The target is a Swiss Army Knife 2H phosphoesterase domain-containing protein, of which the sequence used here may represent a single domain. The binding site combines a strand near its N terminus with a neighbouring helical surface of aromatic and charged side chains.

Target sequence: MTEYIEIRGYLDYDPDRQNMKNRTQYWCVLQLPNDLVRYYQYFVRKEHHVDMQMPAWGAHVSIIRGEKPDDNHIHLWKKYHKQKFTIRFNPYIDQVKDKKQSGSFYIINFESPELMKIREELGLSVHNDFHLTIGRTYYD

Starting minibinder, 69 residues: SAEERRARGPRLQVTIVSESGEYRATLTVYEDDDGNEEVVIEPEQDVDSEEMRRILAILGRFAFFFLNR

Backbone model:
Amino acid sequence: MTEYIEIRGYLDYDPDRQNMKNRTQYWCVLQLPNDLVRYYQYFVRKEHHVDMQMPAWGAHVSIIRGEKPDDNHIHLWKKYHKQKFTIRFNPYIDQVKDKKQSGSFYIINFESPELMKIREELGLSVHNDFHLTIGRTYYD
Amino acid sequence: SAEERRARGPRLQVTIVSESGEYRATLTVYEDDDGNEEVVIEPEQDVDSEEMRRILAILGRFAFFFLNR
């Protein structure tokens, strides 16, 4: 499919994740509507004949996870908290085998210069893409 | 009511864009306090083209999912 999706989410720094044993510090996510993930899960279930649950923390994209900015940049932490950002993606769902345990992740990869600039402003490394997790299985 | 659904703002808004970026259409889902839903599809260009027709077909699949869940 050559068409792409545009959708708007909001940035959430250090989100409150219930039931997390070791709270991840310096976490920035783009929160997205859960119905987006529910829509794609429906097709993954039908096409791959798998059963999966909604991701534990809902529809989101991790921008920064566990990466503390240095002293020269730390004052910029939370700069865009609750601000809206648009992402664009081709909805190709990739199945990626979990290397550590049974099961697979089902993800959509995408690039976002806008979200990457958030990392750059904090002095963090740049990556080629981000991903949206549609779901996962715990079995093969 | 339709007016309540619109006043609350959208629950979901998704735009499909052609590869060229020239044709765009948006699906919006509104929901009121009672859980009544309205799904609206709005093309940005009023043009009969194969690209627009493909975009609207993709949005039709989104609409079908929400209206039949």

All structures and outcomes described here are computational predictions, and none has been tested experimentally.

In the starting design, the binder's first strand pairs with the target strand through backbone hydrogen bonds from T15 to target E6 and from V17 to target Y4. The binder's second helix lays F62, F65 and F66 against target D35, R38, Y39 and Y42. Binder arginines form salt bridges with target E3, E6 and D35.

Step 1 makes the edit R69N at the binder's C terminus, where the arginine forms a salt bridge with target D35. The variant is predicted to bind more tightly and becomes the best design so far. N69 only grazes target R38, while binder R11 and L12 now rest against target D35. Since R11 already pairs with that aspartate, a second arginine may be redundant, and its removal may let the first strand settle closer.

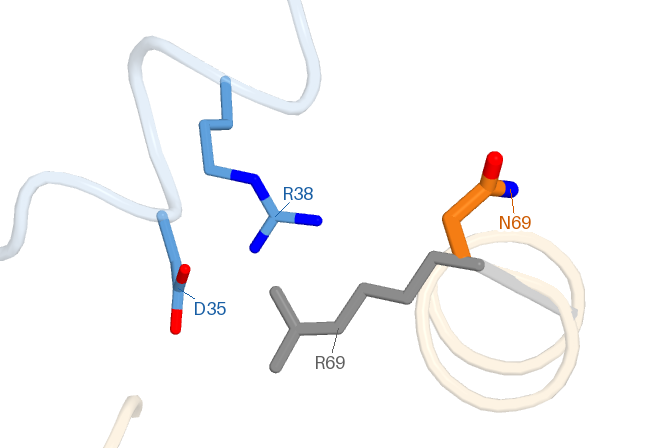
R69N near target D35 and R38, with the old side chain in gray, the new one in orange and target residues in blue. These views use one predicted model apiece and draw its polar contacts as dashes; the text counts only contacts that most of the models share.

Step 2 combines L12K, V14L, R54A and F62T. On the binder's first strand, L12 lies against target P33 and D35, and V14 against target I7; on its second helix, R54 pairs with target E3, and F62 contacts target I5 and Y39. The calculation strongly disfavors the combination, which is dropped. No reliable binding mode emerges. Polar replacements at two hydrophobic contacts and removal of a salt bridge could all contribute.

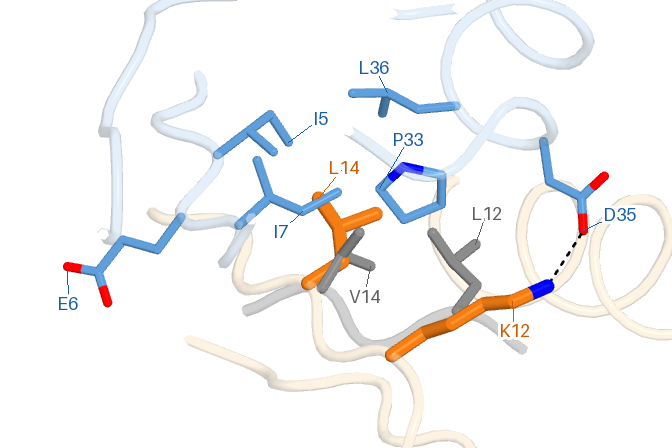
L12K and V14L beside target I7, P33, D35 and L36.

Step 3 introduces Q13K, V17F, F62K and F65W. Binder Q13 brushes target E6 and I7, V17 lies on target Y4 and E6, F62 meets target I5 and Y39, and F65 sits among target R38, Y39 and Y42. This variant is far inferior by the score and is set aside. The binder cannot be placed with confidence. A charge at position 62 and extra bulk at 17 and 65 are plausible causes, but their effects cannot be separated.

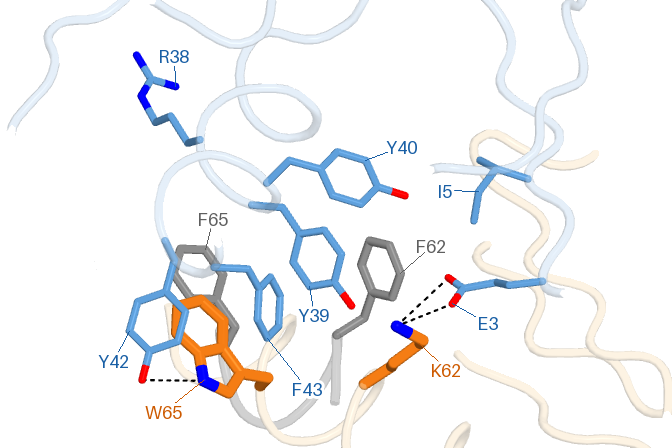
F65W and F62K with target I5, R38, Y39, Y42 and F43.

Step 4 tests F66N alone, replacing a ring on the binder's second helix that rests against target D35. Predicted binding is much weaker, so F66 stays. The variant has no well-defined position on the target. The phenylalanine appears to matter more than its modest contact suggests, perhaps because it also supports the binder's own fold in a way that a small, polar asparagine cannot.

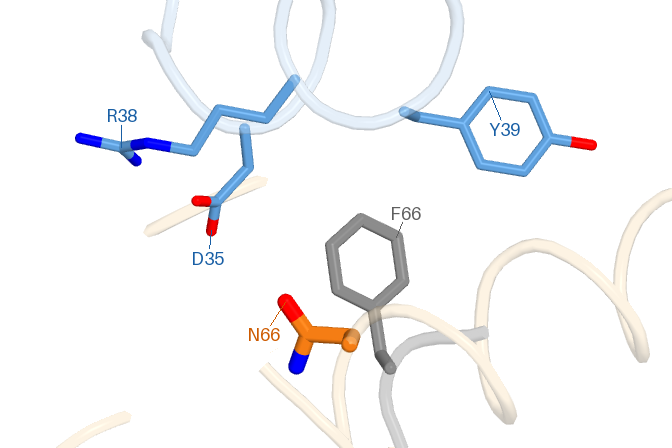
F66N next to target D35, R38 and Y39.

Step 5 pairs I16V with F62M. Binder I16 contacts target E3 and I5, and F62 contacts target I5 and Y39. The calculation favors the pair, and both edits join R69N in the best design so far. V16 retains the contact with target E3 and M62 that with target Y39, but neither packs against target I5. Both edits preserve hydrophobic character, and valine suits a strand, yet the contacts do not explain the gain or show which edit supplies it.

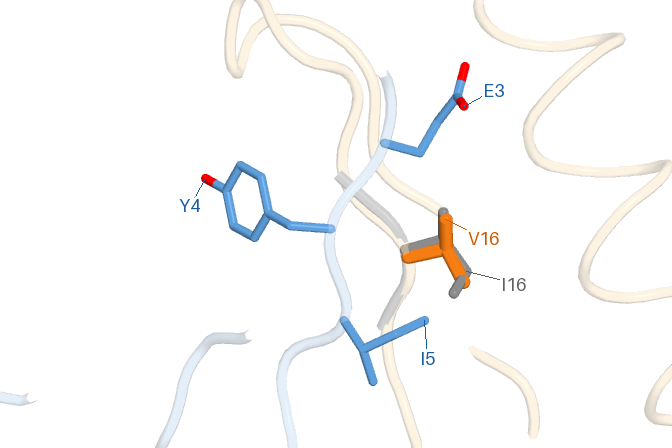
I16V alongside target E3, Y4 and I5.

In step 6, F65L replaces the binder ring that lies among target R38, Y39 and Y42. The variant is predicted to bind more weakly and is not kept. Leucine touches target Y39, Y42 and F43 but misses R38, and binder N69 loses a hydrogen bond to the backbone at that same arginine. Although binder R61 and F66 gain contacts, a flat ring probably fills this tyrosine-lined surface better than a branched aliphatic group.

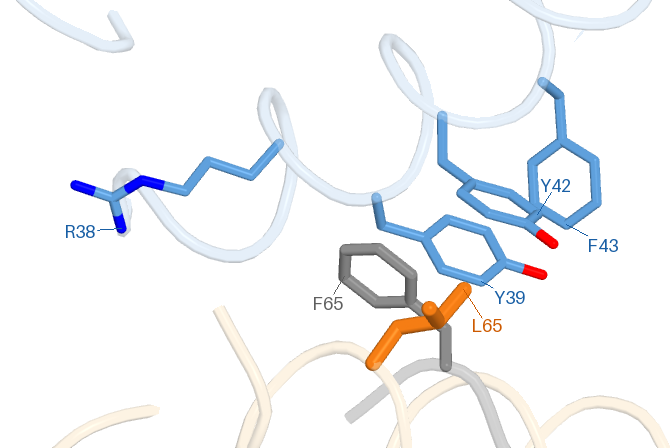
F65L among target R38, Y39, Y42 and F43.

Step 7 makes T15S, at a binder residue whose backbone hydrogen bonds to target E6. The score is essentially unchanged, and the best design so far keeps threonine. Serine forms the same backbone bond, suggesting that the threonine methyl group adds little.

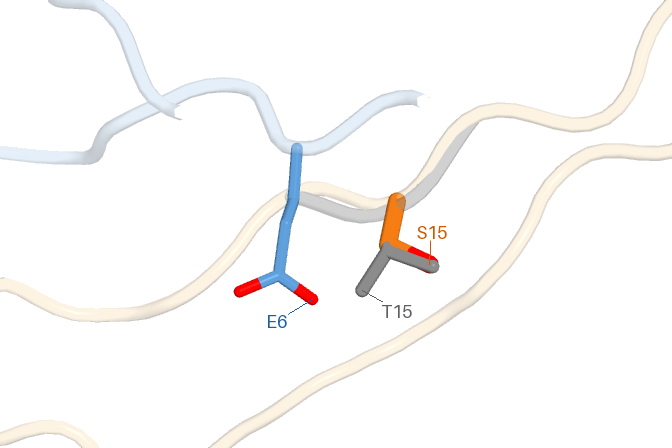
T15S opposite target E6.

Step 8 applies V17K, E19A, R61Q and F65A. Binder V17 rests on target Y4 and E6, E19 reaches target T2 from a loop, R61 skims target Y39, and F65 contacts target R38, Y39 and Y42. The set is strongly disfavored by the calculation and discarded. No dependable complex is obtained. Loss of the ring at 65 is a likely contributor, given step 6, though the other edits may add to the cost.

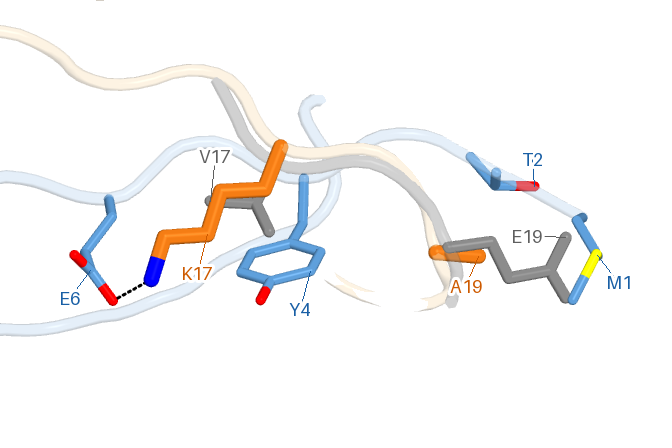
V17K and E19A near target M1, T2, Y4 and E6.

Step 9 brings together L12Y, V17A, R54W and F65I. Beforehand, binder L12 touches target P33 and D35, V17 covers target Y4 and E6, R54 pairs with target E3, and F65 meets target R38, Y39 and Y42. By the score the result is far inferior, and no edit is retained. Y12 adds a hydrogen bond to target D35, but binder R11 loses its salt bridge there. A17 keeps only its backbone bond, W54 lies on target M1 in place of the charge pair, and I65 exchanges target R38 for F43. The lost salt bridges and packing probably outweigh the additions.

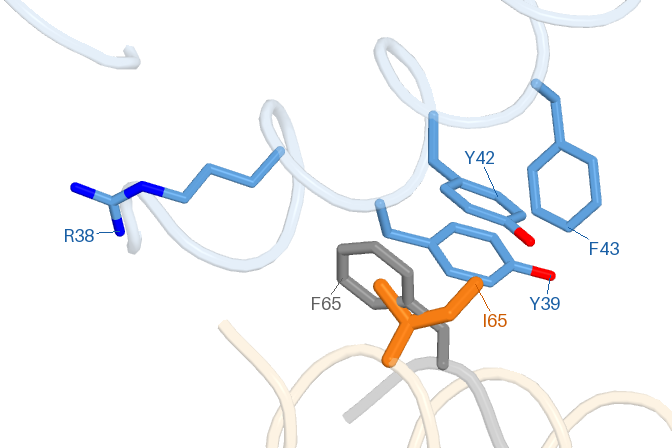
F65I against target R38, Y39, Y42 and F43.

Step 10 combines T15F, where the binder backbone pairs with target E6, and R54K, where the arginine forms a salt bridge with target E3. Weaker binding is predicted, and both edits are dropped. F15 keeps the backbone bond and adds side-chain contact with target E6, whereas K54 scarcely reaches target E3. The shorter lysine may be a poor substitute despite its charge, although a ring beside a glutamate could also be responsible.

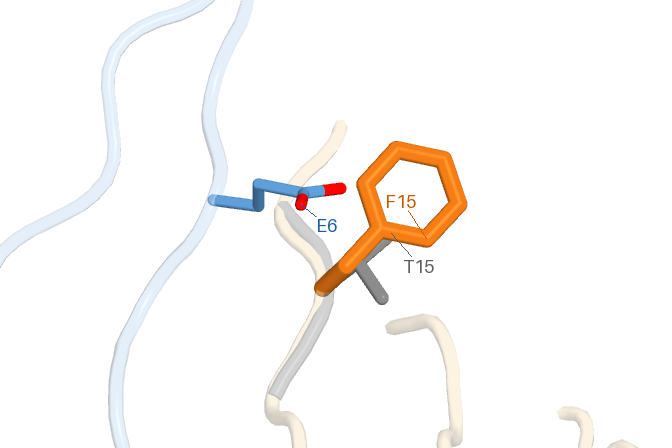
T15F across from target E6.

Step 11 tests L12F, at the binder leucine that lies on target P33 and D35. The calculation shows no clear preference, so leucine remains. Phenylalanine extends the contact to target I7 and L36, while binder R11 ceases to pack against target D35. The wider hydrophobic footprint brings no evident benefit in this setting.

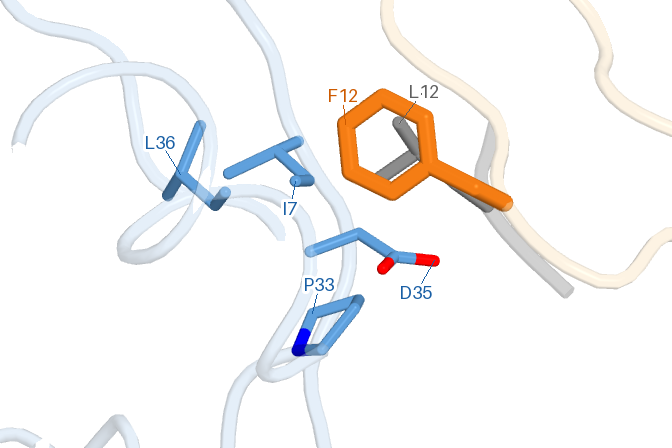
L12F with target I7, P33, D35 and L36.

Step 12 makes R8N in the binder's first helix, at a residue with no persistent target contact. Predicted binding stays about level, and the edit is not adopted. Asparagine likewise stays clear of the target, as expected for a position outside the interface.

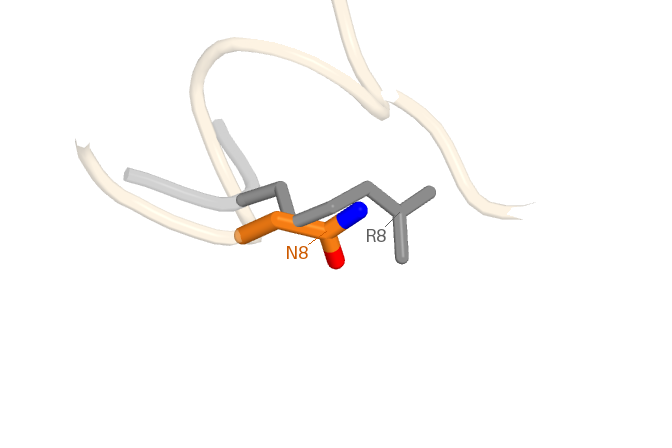
R8N on the binder, with no target residue close enough to be drawn.

Step 13 introduces V14R, R54P, F66Y and N69D. Binder V14 lightly touches target I5, E6 and I7, R54 pairs with target E3, F66 rests on target D35, and N69 has a backbone hydrogen bond with target R38. The variant is predicted to bind much more weakly and is rejected. Its placement is too uncertain to assign contacts. Proline may disrupt the second helix, arginine may fit poorly near the target isoleucines, and the other edits bring polar groups toward target D35.

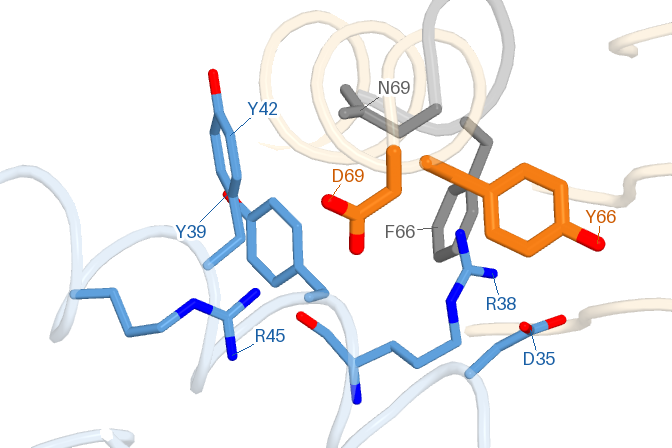
F66Y and N69D, overlaid on the earlier design's pose, near target D35, R38, Y39 and Y42.

Step 14 combines L12F, T15S, E37I and M62F. Binder L12 contacts target P33 and D35, T15 pairs with target E6, M62 touches target Y39, and E37, on the binder's third strand, has no lasting target contact. This variant is superior by the score and becomes the best design so far, with all four edits. F12 again adds target I7 and L36, and F62 contacts target L36 and Y39. S15 keeps its backbone bond, and I37 stays off the target. Binder R61 gains contact with target F43, and N69 moves from target R38 to Y42. L12F and T15S were each neutral alone, so the gain may come from the two rings converging on target L36, from M62F itself or indirectly from E37I.

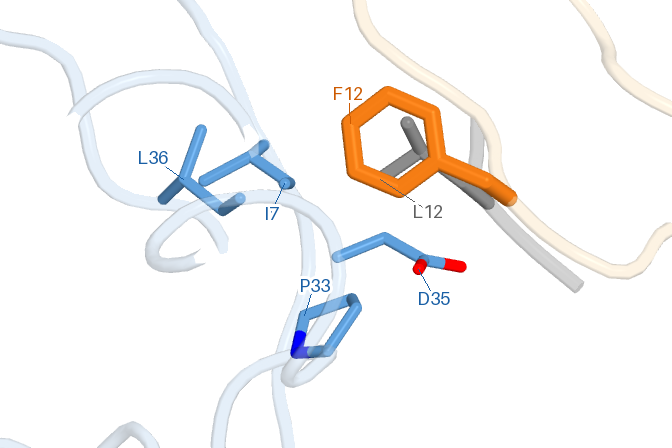
L12F in the combined variant, beside target I7, P33, D35 and L36.

In step 15, N69Y replaces the terminal binder residue, which now lies against target Y42. The score hardly moves, and asparagine is retained. Tyrosine keeps that contact and adds a backbone hydrogen bond with target R38. This may be offset by binder R11 approaching the like-charged target R38 and by binder R61 leaving target F43.

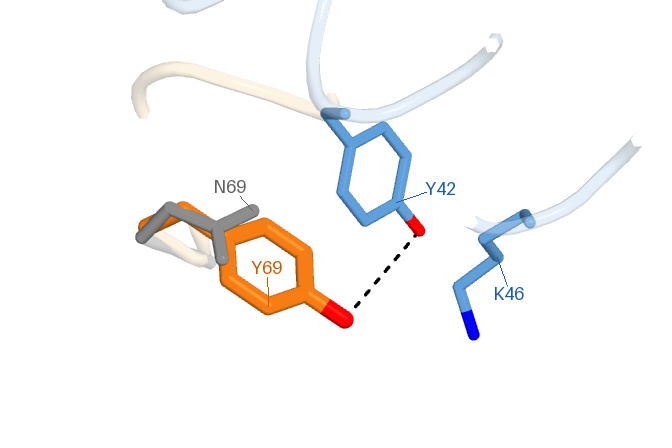
N69Y near target Y42 and K46.

Step 16 applies R24N, F62M, F64V and F66N. R24, on the binder's second strand, pairs with target E6 and lies near target R88. Binder F62 contacts target L36 and Y39, F64 touches target Y42, and F66 rests on target D35. The calculation strongly disfavors the set, and none of it is carried forward. No convincing bound arrangement is found. F66N had a similar effect alone and may be sufficient here.

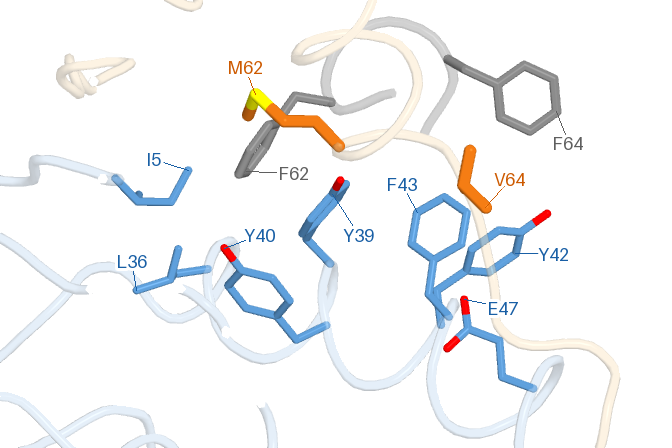
F62M and F64V, overlaid on the earlier design's pose, with target L36, Y39, Y42 and F43.

Step 17 tests F64V by itself, at the binder ring touching target Y42. Predicted binding is about the same, and the best design so far keeps F64. Valine makes no stable target contact, and binder N69 also leaves target Y42. Both contacts therefore seem dispensable, perhaps because binder F65 still covers that tyrosine.

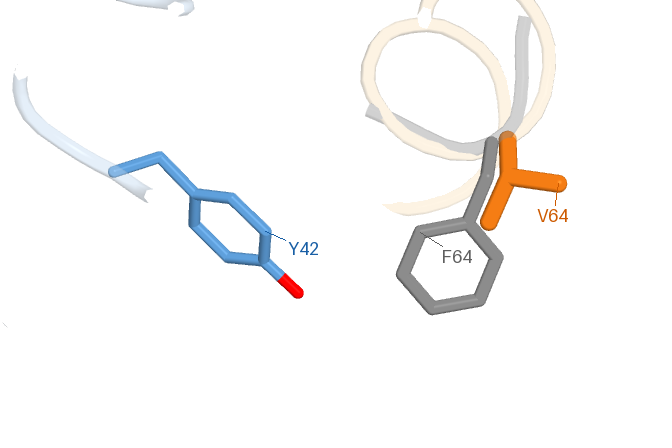
F64V beside target Y42.

Step 18 makes F12W, Q13I, F65Y and N69L. Binder F12 spans target I7, P33, D35 and L36, Q13 grazes target I7, F65 meets target R38, Y39 and Y42, and N69 touches target Y42. Much weaker binding is predicted, and the edits are discarded. W12 and I13 keep their predecessors' contacts, but Y65 loses target R38 and L69 leaves the target. Binder V14 and R61 also disengage from target I7 and F43, respectively. The larger side chains at 12 and 65 may disturb the fit, though no single edit can be blamed.

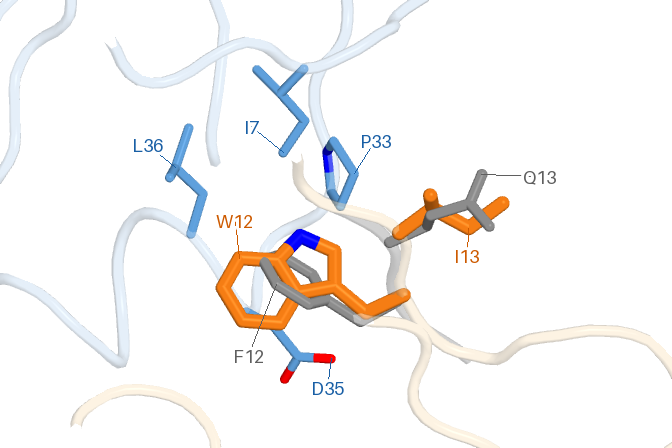
F12W and Q13I near target I7, P33, D35 and L36.

The best design overall is that of step 14, which is predicted to bind far more tightly than the start, with a confidently modelled interface. It carries L12F, T15S, I16V, E37I and R69N, with position 62 back at phenylalanine.

Final sequence: SAEERRARGPRFQVSVVSESGEYRATLTVYEDDDGNIEVVIEPEQDVDSEEMRRILAILGRFAFFFLNN

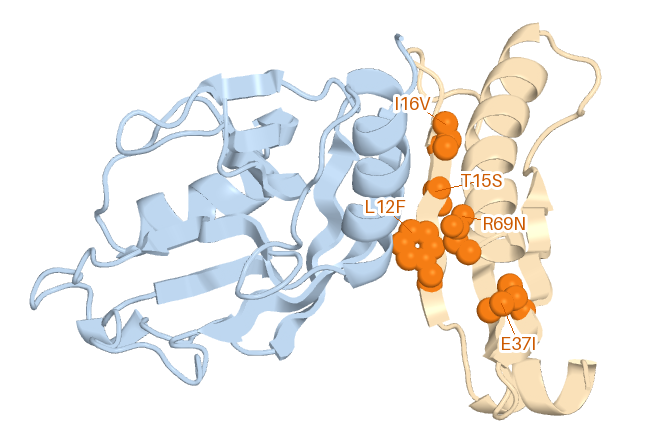
The final complex, with the target in pale blue, the binder in pale orange and side chains that differ from the start as orange spheres.

The predictions favor a binder that pairs a strand with target Y4 and E6 and sets a hydrophobic helix face against the surface around target Y39. On the binder strand, position 15 accepts serine or threonine, valines serve at 16 and 17, and position 12 takes leucine or phenylalanine against target P33. On the helix, single edits most clearly support phenylalanine at 65 and 66, while 62 accommodates phenylalanine or methionine. The favored designs keep binder R11, R24 and R54 opposite target D35, E6 and E3, respectively, but have asparagine or tyrosine in place of arginine at 69. Binder positions 8 and 64 tolerate the edits tried.

The calculations argue against leucine at 65 and asparagine at 66. Less directly, because the evidence comes from combined edits, they also discourage replacing R54 or placing charged side chains at binder positions 12, 14, 17 and 62.